Scientist: The target is the stage 0 sporulation protein A homolog from Heliorestis: MTSAERKENKQAILLAEDSSVQQLVIVRQLKKLGYTNLTTVSNGQEAMAMVKAYEYALILMDCEMPILDGFEATLLIRDYEFKLGRHTPIIAVSGHSFDNNAQRYLEKGMDDCLIKPIKIEELKILLEKYLS

The starting antibody Fv, numbered sequentially along its heavy (H:) and light (L:) chains, is: VH: EVQLQESGPSLVKPSQTLSLTCSVTGDSVTDSGWSWIRKFPGNKLEYMGYISYSGRTYYHPSLKSRISITRDTSKNQYYLQLNSVTTEDTATYYCARSGLFYWGQGTSVTVSS VL: DIVLTQSPATLSVTPGDSVSLSCRASQSVGILLHWYQQKSHESPRLLIKYADDLVSGIPSRFSGSGSGTDFTLSINSVETEDFGMYFCQQAKGKHLTFGGGTKLEIK

Predicted complex (target, then binder):
Amino acid sequence: MTSAERKENKQAILLAEDSSVQQLVIVRQLKKLGYTNLTTVSNGQEAMAMVKAYEYALILMDCEMPILDGFEATLLIRDYEFKLGRHTPIIAVSGHSFDNNAQRYLEKGMDDCLIKPIKIEELKILLEKYLS
Amino acid sequence: EVQLQESGPSLVKPSQTLSLTCSVTGDSVTDSGWSWIRKFPGNKLEYMGYISYSGRTYYHPSLKSRISITRDTSKNQYYLQLNSVTTEDTATYYCARSGLFYWGQGTSVTVSS
Amino acid sequence: DIVLTQSPATLSVTPGDSVSLSCRASQSVGILLHWYQQKSHESPRLLIKYADDLVSGIPSRFSGSGSGTDFTLSINSVETEDFGMYFCQQAKGKHLTFGGGTKLEIK
Repeated sequence: MTSAERKENKQAILLAEDSSVQQLVIVRQLKKLGYTNLTTVSNGQEAMAMVKAYEYALILMDCEMPILDGFEATLLIRDYEFKLGRHTPIIAVSGHSFDNNAQRYLEKGMDDCLIKPIKIEELKILLEKYLS
Repeated sequence: EVQLQESGPSLVKPSQTLSLTCSVTGDSVTDSGWSWIRKFPGNKLEYMGYISYSGRTYYHPSLKSRISITRDTSKNQYYLQLNSVTTEDTATYYCARSGLFYWGQGTSVTVSS
Repeated sequence: DIVLTQSPATLSVTPGDSVSLSCRASQSVGILLHWYQQKSHESPRLLIKYADDLVSGIPSRFSGSGSGTDFTLSINSVETEDFGMYFCQQAKGKHLTFGGGTKLEIK
């Protein structure tokens, strides 16, 4: 993928989140921040399927999902992307306090984390860090 | 390498509780989700449920009134408890890591008088 | 629940034959369909993930195809170690389900 092709993808964001209420909240926050090219899935297997079909600029990955959780999905995505020489930013989203878990996200191949409930200012700063 | 091994009784009487253990090596039970699957005589496979890395459980609706999946992080084990068994619960029981890419060897359980 | 129907139920072949095993879903699962092999006295072994992605270490004579509702597992030039049960499994629905299996046996 060329740099121009990434810009033409209009900063596509994949959101993997099993709660429809949380999906709606996060989608609204993203739209308020100007991100309108959004795809949502509800489990880690679907997230992996979408990554095979399309190159996203960033993935918001809920850590706890049914079927295949966010850590397991990240390992599959990294294995797949290694074959392509690609590294999509993956941001862990969790409802737990993570003082002892921050290193775990990095060890599982995630790039950063957000704690629920997500504050829109924190989301803004993080997206600017990885999408600028 | 992740390895899973089932253990427990091979014979259980109707109306009793079936209790199985899955011992995990090569991964921590708090680092992944863990599932139970069973295979009936006649080769039908049924996904029973799982316990997540954080300890939340999910059960197939047909079993929800009878099933419990728990874990012991100090022993790196997780467990199946199936209450009020009948002969229809005779099966080979497997533990597996969620996603079902890693399976145990299976343990055969017969429910009989 | 999403029902997976596998056909044929039994397939009798001679080593060296090429075969195709069918799995049909009651509703679309996209590419969220996996194939497993189970030999006698063994646990299921993953062969193909996401319809067509051959698992590392599985012989290249195995391949998968399909999307949506119709899926095929193909074995080019069956070997004696390939005899056993083959299951498909979907991961689209809220509850994971398996097909009824195809028994591959020696003629």

Colleague: Every structure here is predicted, and the binding outcomes are computed from those structures rather than measured.

Scientist: What does H:S32->R/L:H95->T do to the interaction with the target?

Colleague: It is predicted to tighten it greatly, so this mutant becomes the baseline. In CDR-H1, serine only grazes the target's D69 and E72, whereas the longer, positive arginine lies against E72 and forms a salt bridge, despite the target's K108 nearby. H:Y58 also settles onto the target's P66. Neither residue at L:95 makes steady contact, so the salt bridge is the likelier cause, though the swaps come together.

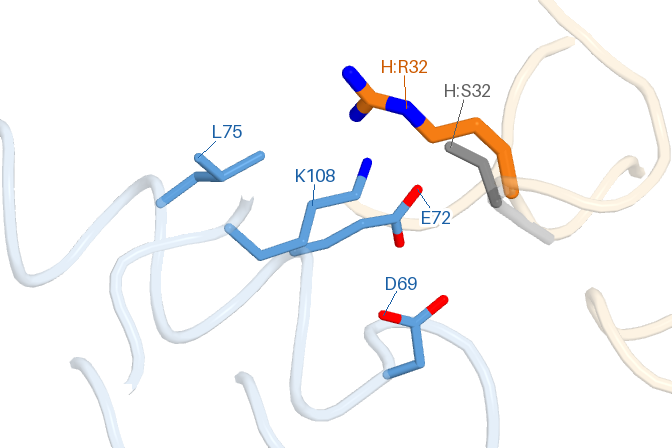
H:S32->R is shown with target D69, E72, L75 and K108, with the old side chain gray, the new one orange and target residues blue. Only one of the repeated predictions is pictured each time, with dashes for its possible hydrogen bonds; a bond that most other predictions lack is treated as absent in the text.

Scientist: Is binding likely to be reinforced by H:Y53->K/H:Y58->N?

Colleague: No, likely badly undermined. In the baseline's CDR-H2, H:Y53 rests on the target's C63, E64, D69, F71 and F98 and hydrogen-bonds to its D99, while H:Y58 covers P66. The mutant cannot be placed reliably, so its contacts are unknown. Lysine and asparagine presumably cannot replace those broad aromatic faces.

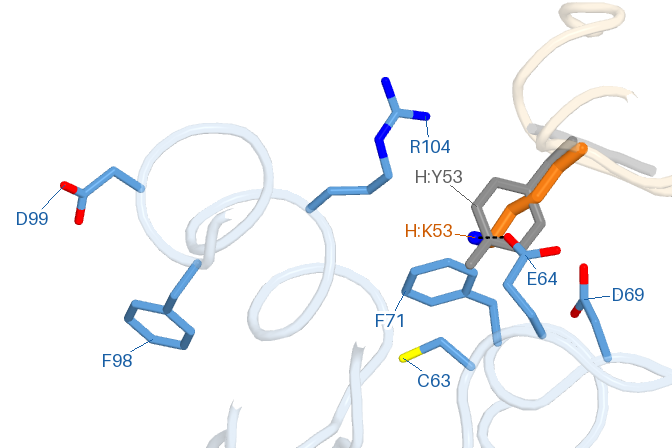
H:Y53->K is shown with target residues including C63, E64, D69 and F71.

Scientist: Quick check on H:S52->P/L:L32->F: gain, loss or wash?

Colleague: A large predicted loss, again without a trustworthy pose. H:S52 in CDR-H2 normally hydrogen-bonds to the target's E64, and L:L32 in CDR-L1 fits against its Q45 and E46. Proline lacks the hydroxyl and constrains the backbone, and phenylalanine may be too bulky. Either could be responsible.

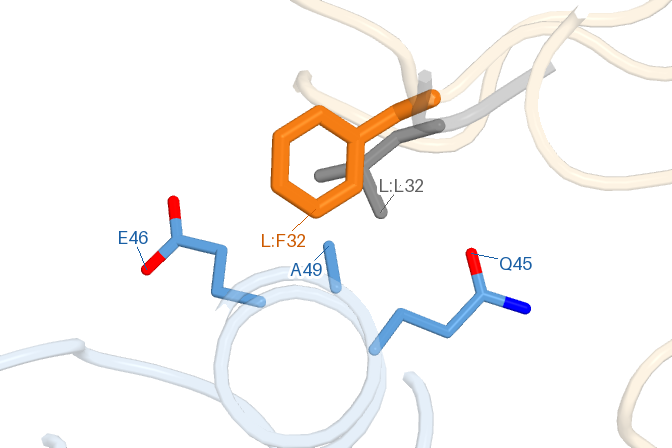
L:L32->F is shown with target Q45, E46 and A49.

Scientist: Is the L:I31->L mutant a poorer binder than the baseline?

Colleague: Yes, it is predicted to be poorer. This CDR-L1 isoleucine sits against A49 and K52 on a target helix. Leucine keeps no steady contact, although L:Y50 picks up A49. With the surrounding loops as they are, its different branching seems to fit less well.

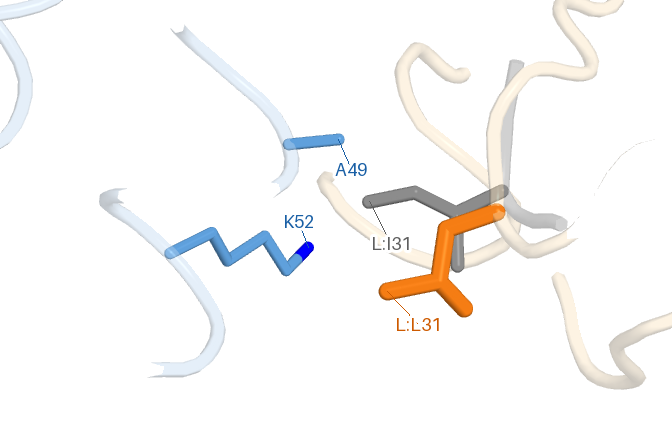
L:I31->L is shown with target A49 and K52.

Scientist: What does L:D52->S do to the interaction?

Colleague: Nothing notable; it is expected to hold, and the baseline stays. The CDR-L2 aspartate forms a salt bridge with the target's K52, and serine gives that up with nothing in return. The bridge appears dispensable, perhaps because water competes for those charges.

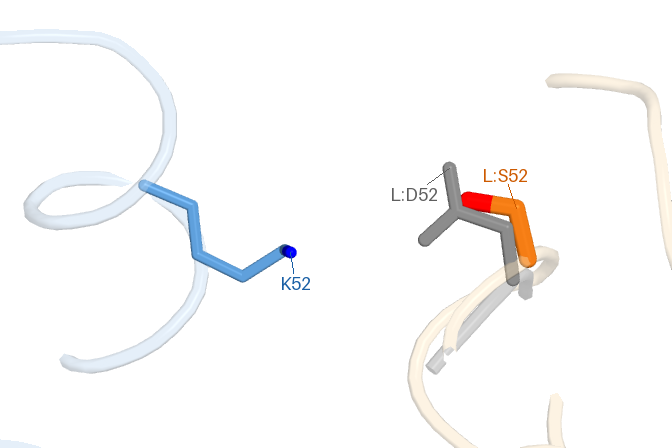
L:D52->S is shown with target K52.

Scientist: Is L:H34->Y/L:K92->H likely to strengthen binding?

Colleague: No, it likely weakens it. Tyrosine at L:34 in CDR-L1 keeps the hydrogen bond to the target's Q45 and adds packing there. In CDR-L3, histidine reduces the salt bridge between L:K92 and the target's E46 to a hydrogen bond. The neighboring backbone gains hydrogen bonds to the target's N43 and E46, but H:L100 leaves its L76. The lost charge or packing may outweigh the additions.

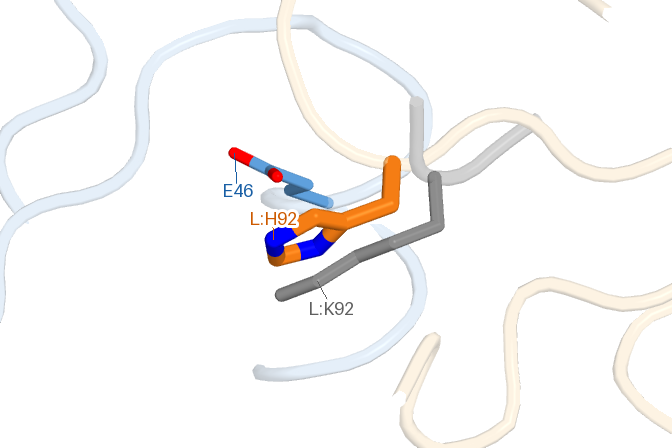
L:K92->H is shown with target E46.

Scientist: Gain, loss or wash for H:S52->P/H:Y58->R?

Colleague: A large loss, by prediction. Proline touches the target's E64 but cannot hydrogen-bond to it as serine does. Arginine abandons the tyrosine's packing on P66 for a salt bridge with the target's D18. Further bridges, from H:D31 to K108 and H:R56 to E64, do not rescue it. I infer that CDR-H2 needs a close fit more than extra charge pairs, though the proline is never tested alone.

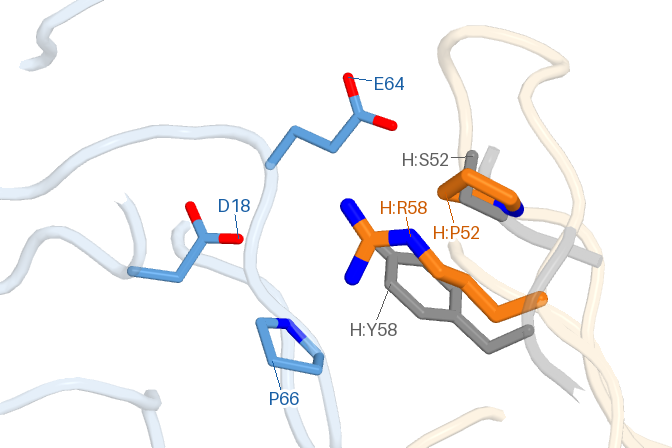
H:Y58->R and H:S52->P are shown with target D18, E64 and P66.

Scientist: Does H:V29->I make a poorer binder than the baseline?

Colleague: No, an equivalent one in the predictions, and it isn't kept. Neither side chain at this CDR-H1 position makes steady contact with the target, so the extra carbon probably has little to affect.

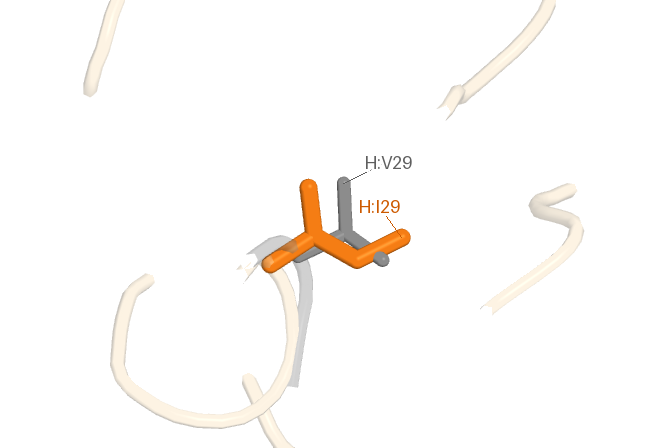
H:V29->I is shown, with no target residue close enough to draw.

Scientist: How does L:A91->V affect the interaction?

Colleague: The modelled interaction holds, so the baseline is unchanged. Valine in CDR-L3 leans on the target's Q45 just as alanine does. H:F101 replaces H:L100 against the target's L76, while L:H34 loses its hydrogen bond to Q45 and L:D53 its salt bridge to K52. The site seems to tolerate a little bulk without rewarding it.

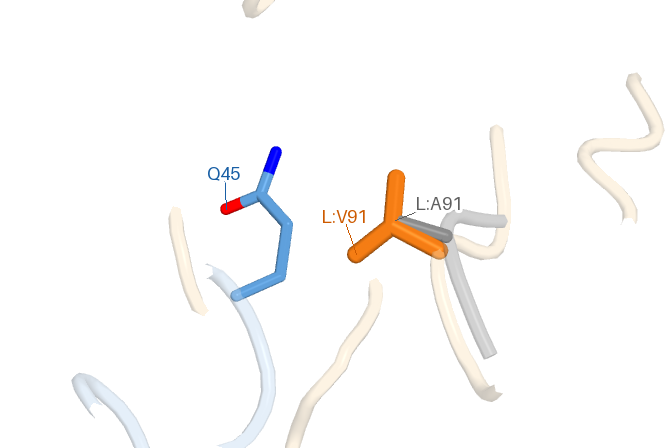
L:A91->V is shown with target Q45.

Scientist: Is the interaction likely to be reinforced by H:R32->H/L:D52->W?

Colleague: No, likely undermined. Histidine offers the target's E72 only a hydrogen bond in place of arginine's packing and salt bridge. Tryptophan loses the bridge to the target's K52 and hardly reaches it, and H:Y58 comes off P66. Since serine at L:52 drops that bridge harmlessly, I suspect the missing arginine, but tryptophan's bulk could contribute.

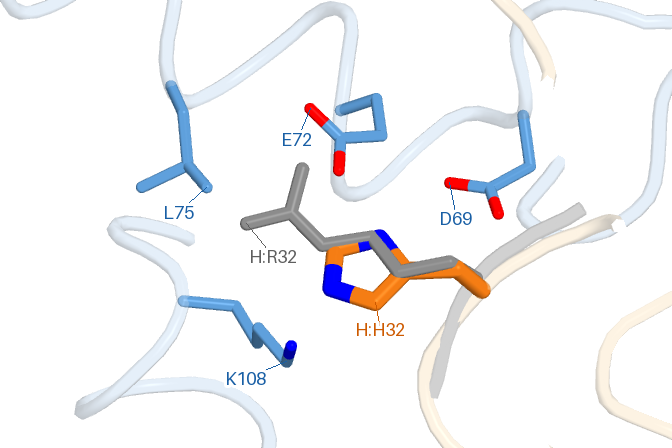
H:R32->H is shown with target D69, E72, L75 and K108.

Scientist: Is H:S98->G/L:I31->L a gain, a loss or a wash?

Colleague: A predicted gain, and the new baseline. Serine in CDR-H3 brushes the target's I67 and E72, and glycine also brushes L68. At L:31, contact shifts from the target's A49 and K52 to K52 and A53. L:Y50 gains packing on A49 and a backbone hydrogen bond with K52, and H:F101 takes over L76 from H:L100. Meanwhile L:K92 loses its bridge to E46, and L:L96 eases off I67. The same leucine is unfavorable alone, so glycine may let the loops settle in a way that accommodates it.

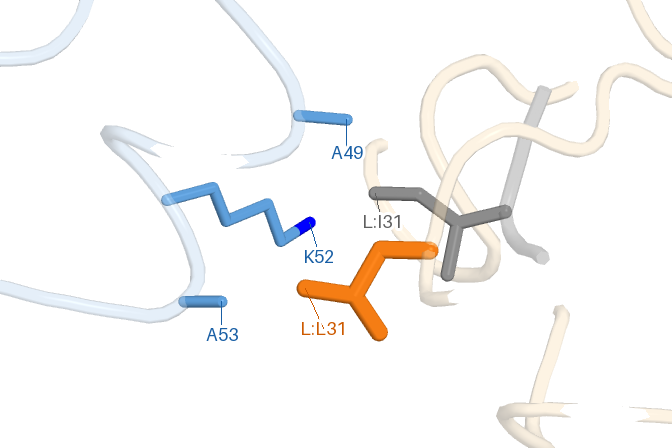
L:I31->L is shown with target A49, K52 and A53.

Scientist: Is the L:L96->A mutant poorer than that baseline?

Colleague: No, it is predicted to bind better, and it becomes the baseline. Both side chains at this CDR-L3 position merely skim the target's I67. With alanine, the framework residue H:Y47 packs against I67, while L:A91 leaves it and H:F101 leaves L76. Trimming the leucine plausibly makes room for a better fit around I67.

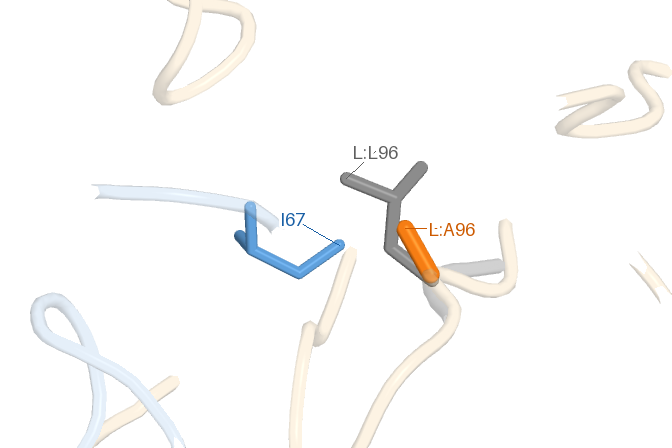
L:L96->A is shown with target I67.

Scientist: What does H:F101->W do to the interaction?

Colleague: Nothing notable is predicted, so phenylalanine stays. It makes only glancing contact from CDR-H3 with the target's Q45, whereas tryptophan reaches the target's L76. That contact comes and goes among the mutants without tracking the outcome, so it probably matters little.

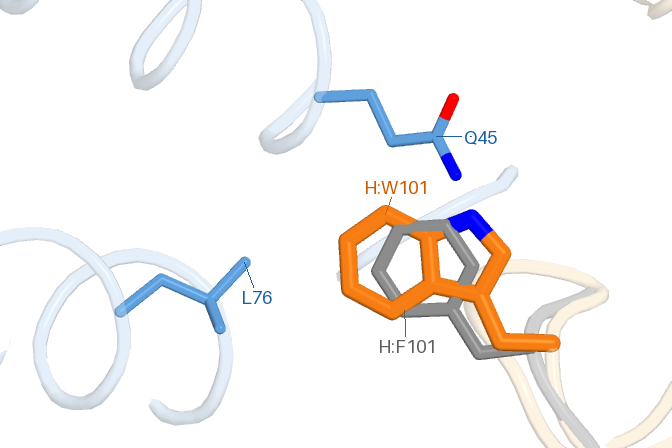
H:F101->W is shown with target Q45 and L76.

Scientist: Is H:Y53->R/L:G93->N likely to reinforce binding?

Colleague: No, it likely weakens it severely. Arginine keeps the target's F71 and forms a salt bridge with D69, but loses the tyrosine's packing on C63, E64 and R104, and puts its positive charge near R104. In CDR-L3, glycine's backbone hydrogen bonds to the target's N43 and E46 disappear, leaving asparagine only grazing N43 and I67. A bridge from H:D31 to R104 doesn't compensate. Either swap could account for the loss.

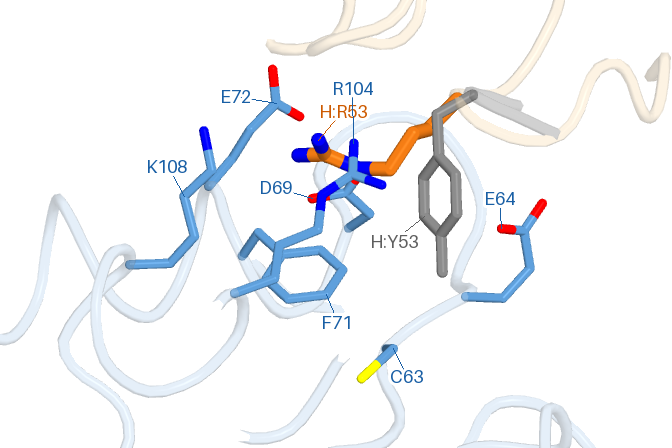
H:Y53->R is shown with target residues including C63, E64, D69, F71 and R104.

Scientist: Which design comes out best overall?

Colleague: The one carrying H:S32->R/H:S98->G/L:I31->L/L:H95->T/L:L96->A, which has a confidently modelled interface and is predicted to bind far better than the start: VH: EVQLQESGPSLVKPSQTLSLTCSVTGDSVTDRGWSWIRKFPGNKLEYMGYISYSGRTYYHPSLKSRISITRDTSKNQYYLQLNSVTTEDTATYYCARGGLFYWGQGTSVTVSS VL: DIVLTQSPATLSVTPGDSVSLSCRASQSVGLLLHWYQQKSHESPRLLIKYADDLVSGIPSRFSGSGSGTDFTLSINSVETEDFGMYFCQQAKGKTATFGGGTKLEIK

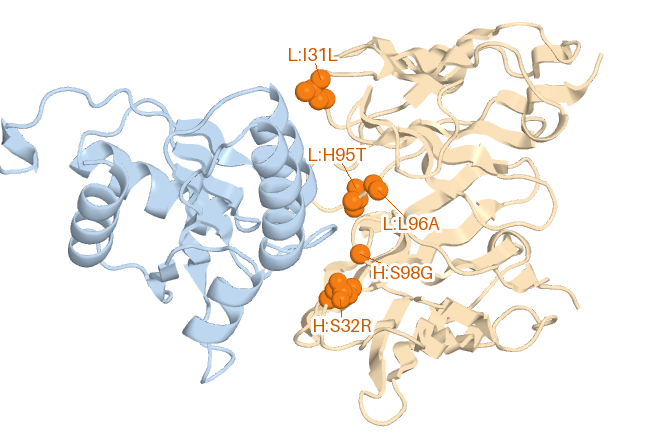
The final complex is shown with the target pale blue, the binder pale orange and the side chains that differ from the start as orange spheres.

Scientist: So what does this target want from a binder?

Colleague: The predictions favor a close fit along the target's loop from C63 to D69. That means aromatic rings at H:53 by F71 and H:58 on P66, H:Y47 and H:Y50 against I67, and serine hydroxyls at H:52 and H:54 for E64. They also favor a long, positive side chain at H:32 for the target's E72.

Small residues seem to help the fit: alanine at L:96, glycine at H:98 together with leucine at L:31, and glycine at L:93, whose backbone meets the target's N43 and E46. Along the target's helix from Q45 to A53, the favored design uses leucines at L:31 and L:32, the ring of L:Y50 and a hydrogen bond from L:H34.

The predictions argue against proline at H:52 and against trading the CDR-H2 tyrosines for charged or small polar residues, although that evidence comes from paired swaps. Extra salt bridges do not appear to make up for lost fit there, and more bulk at H:29, H:101 or L:91 brings no predicted benefit.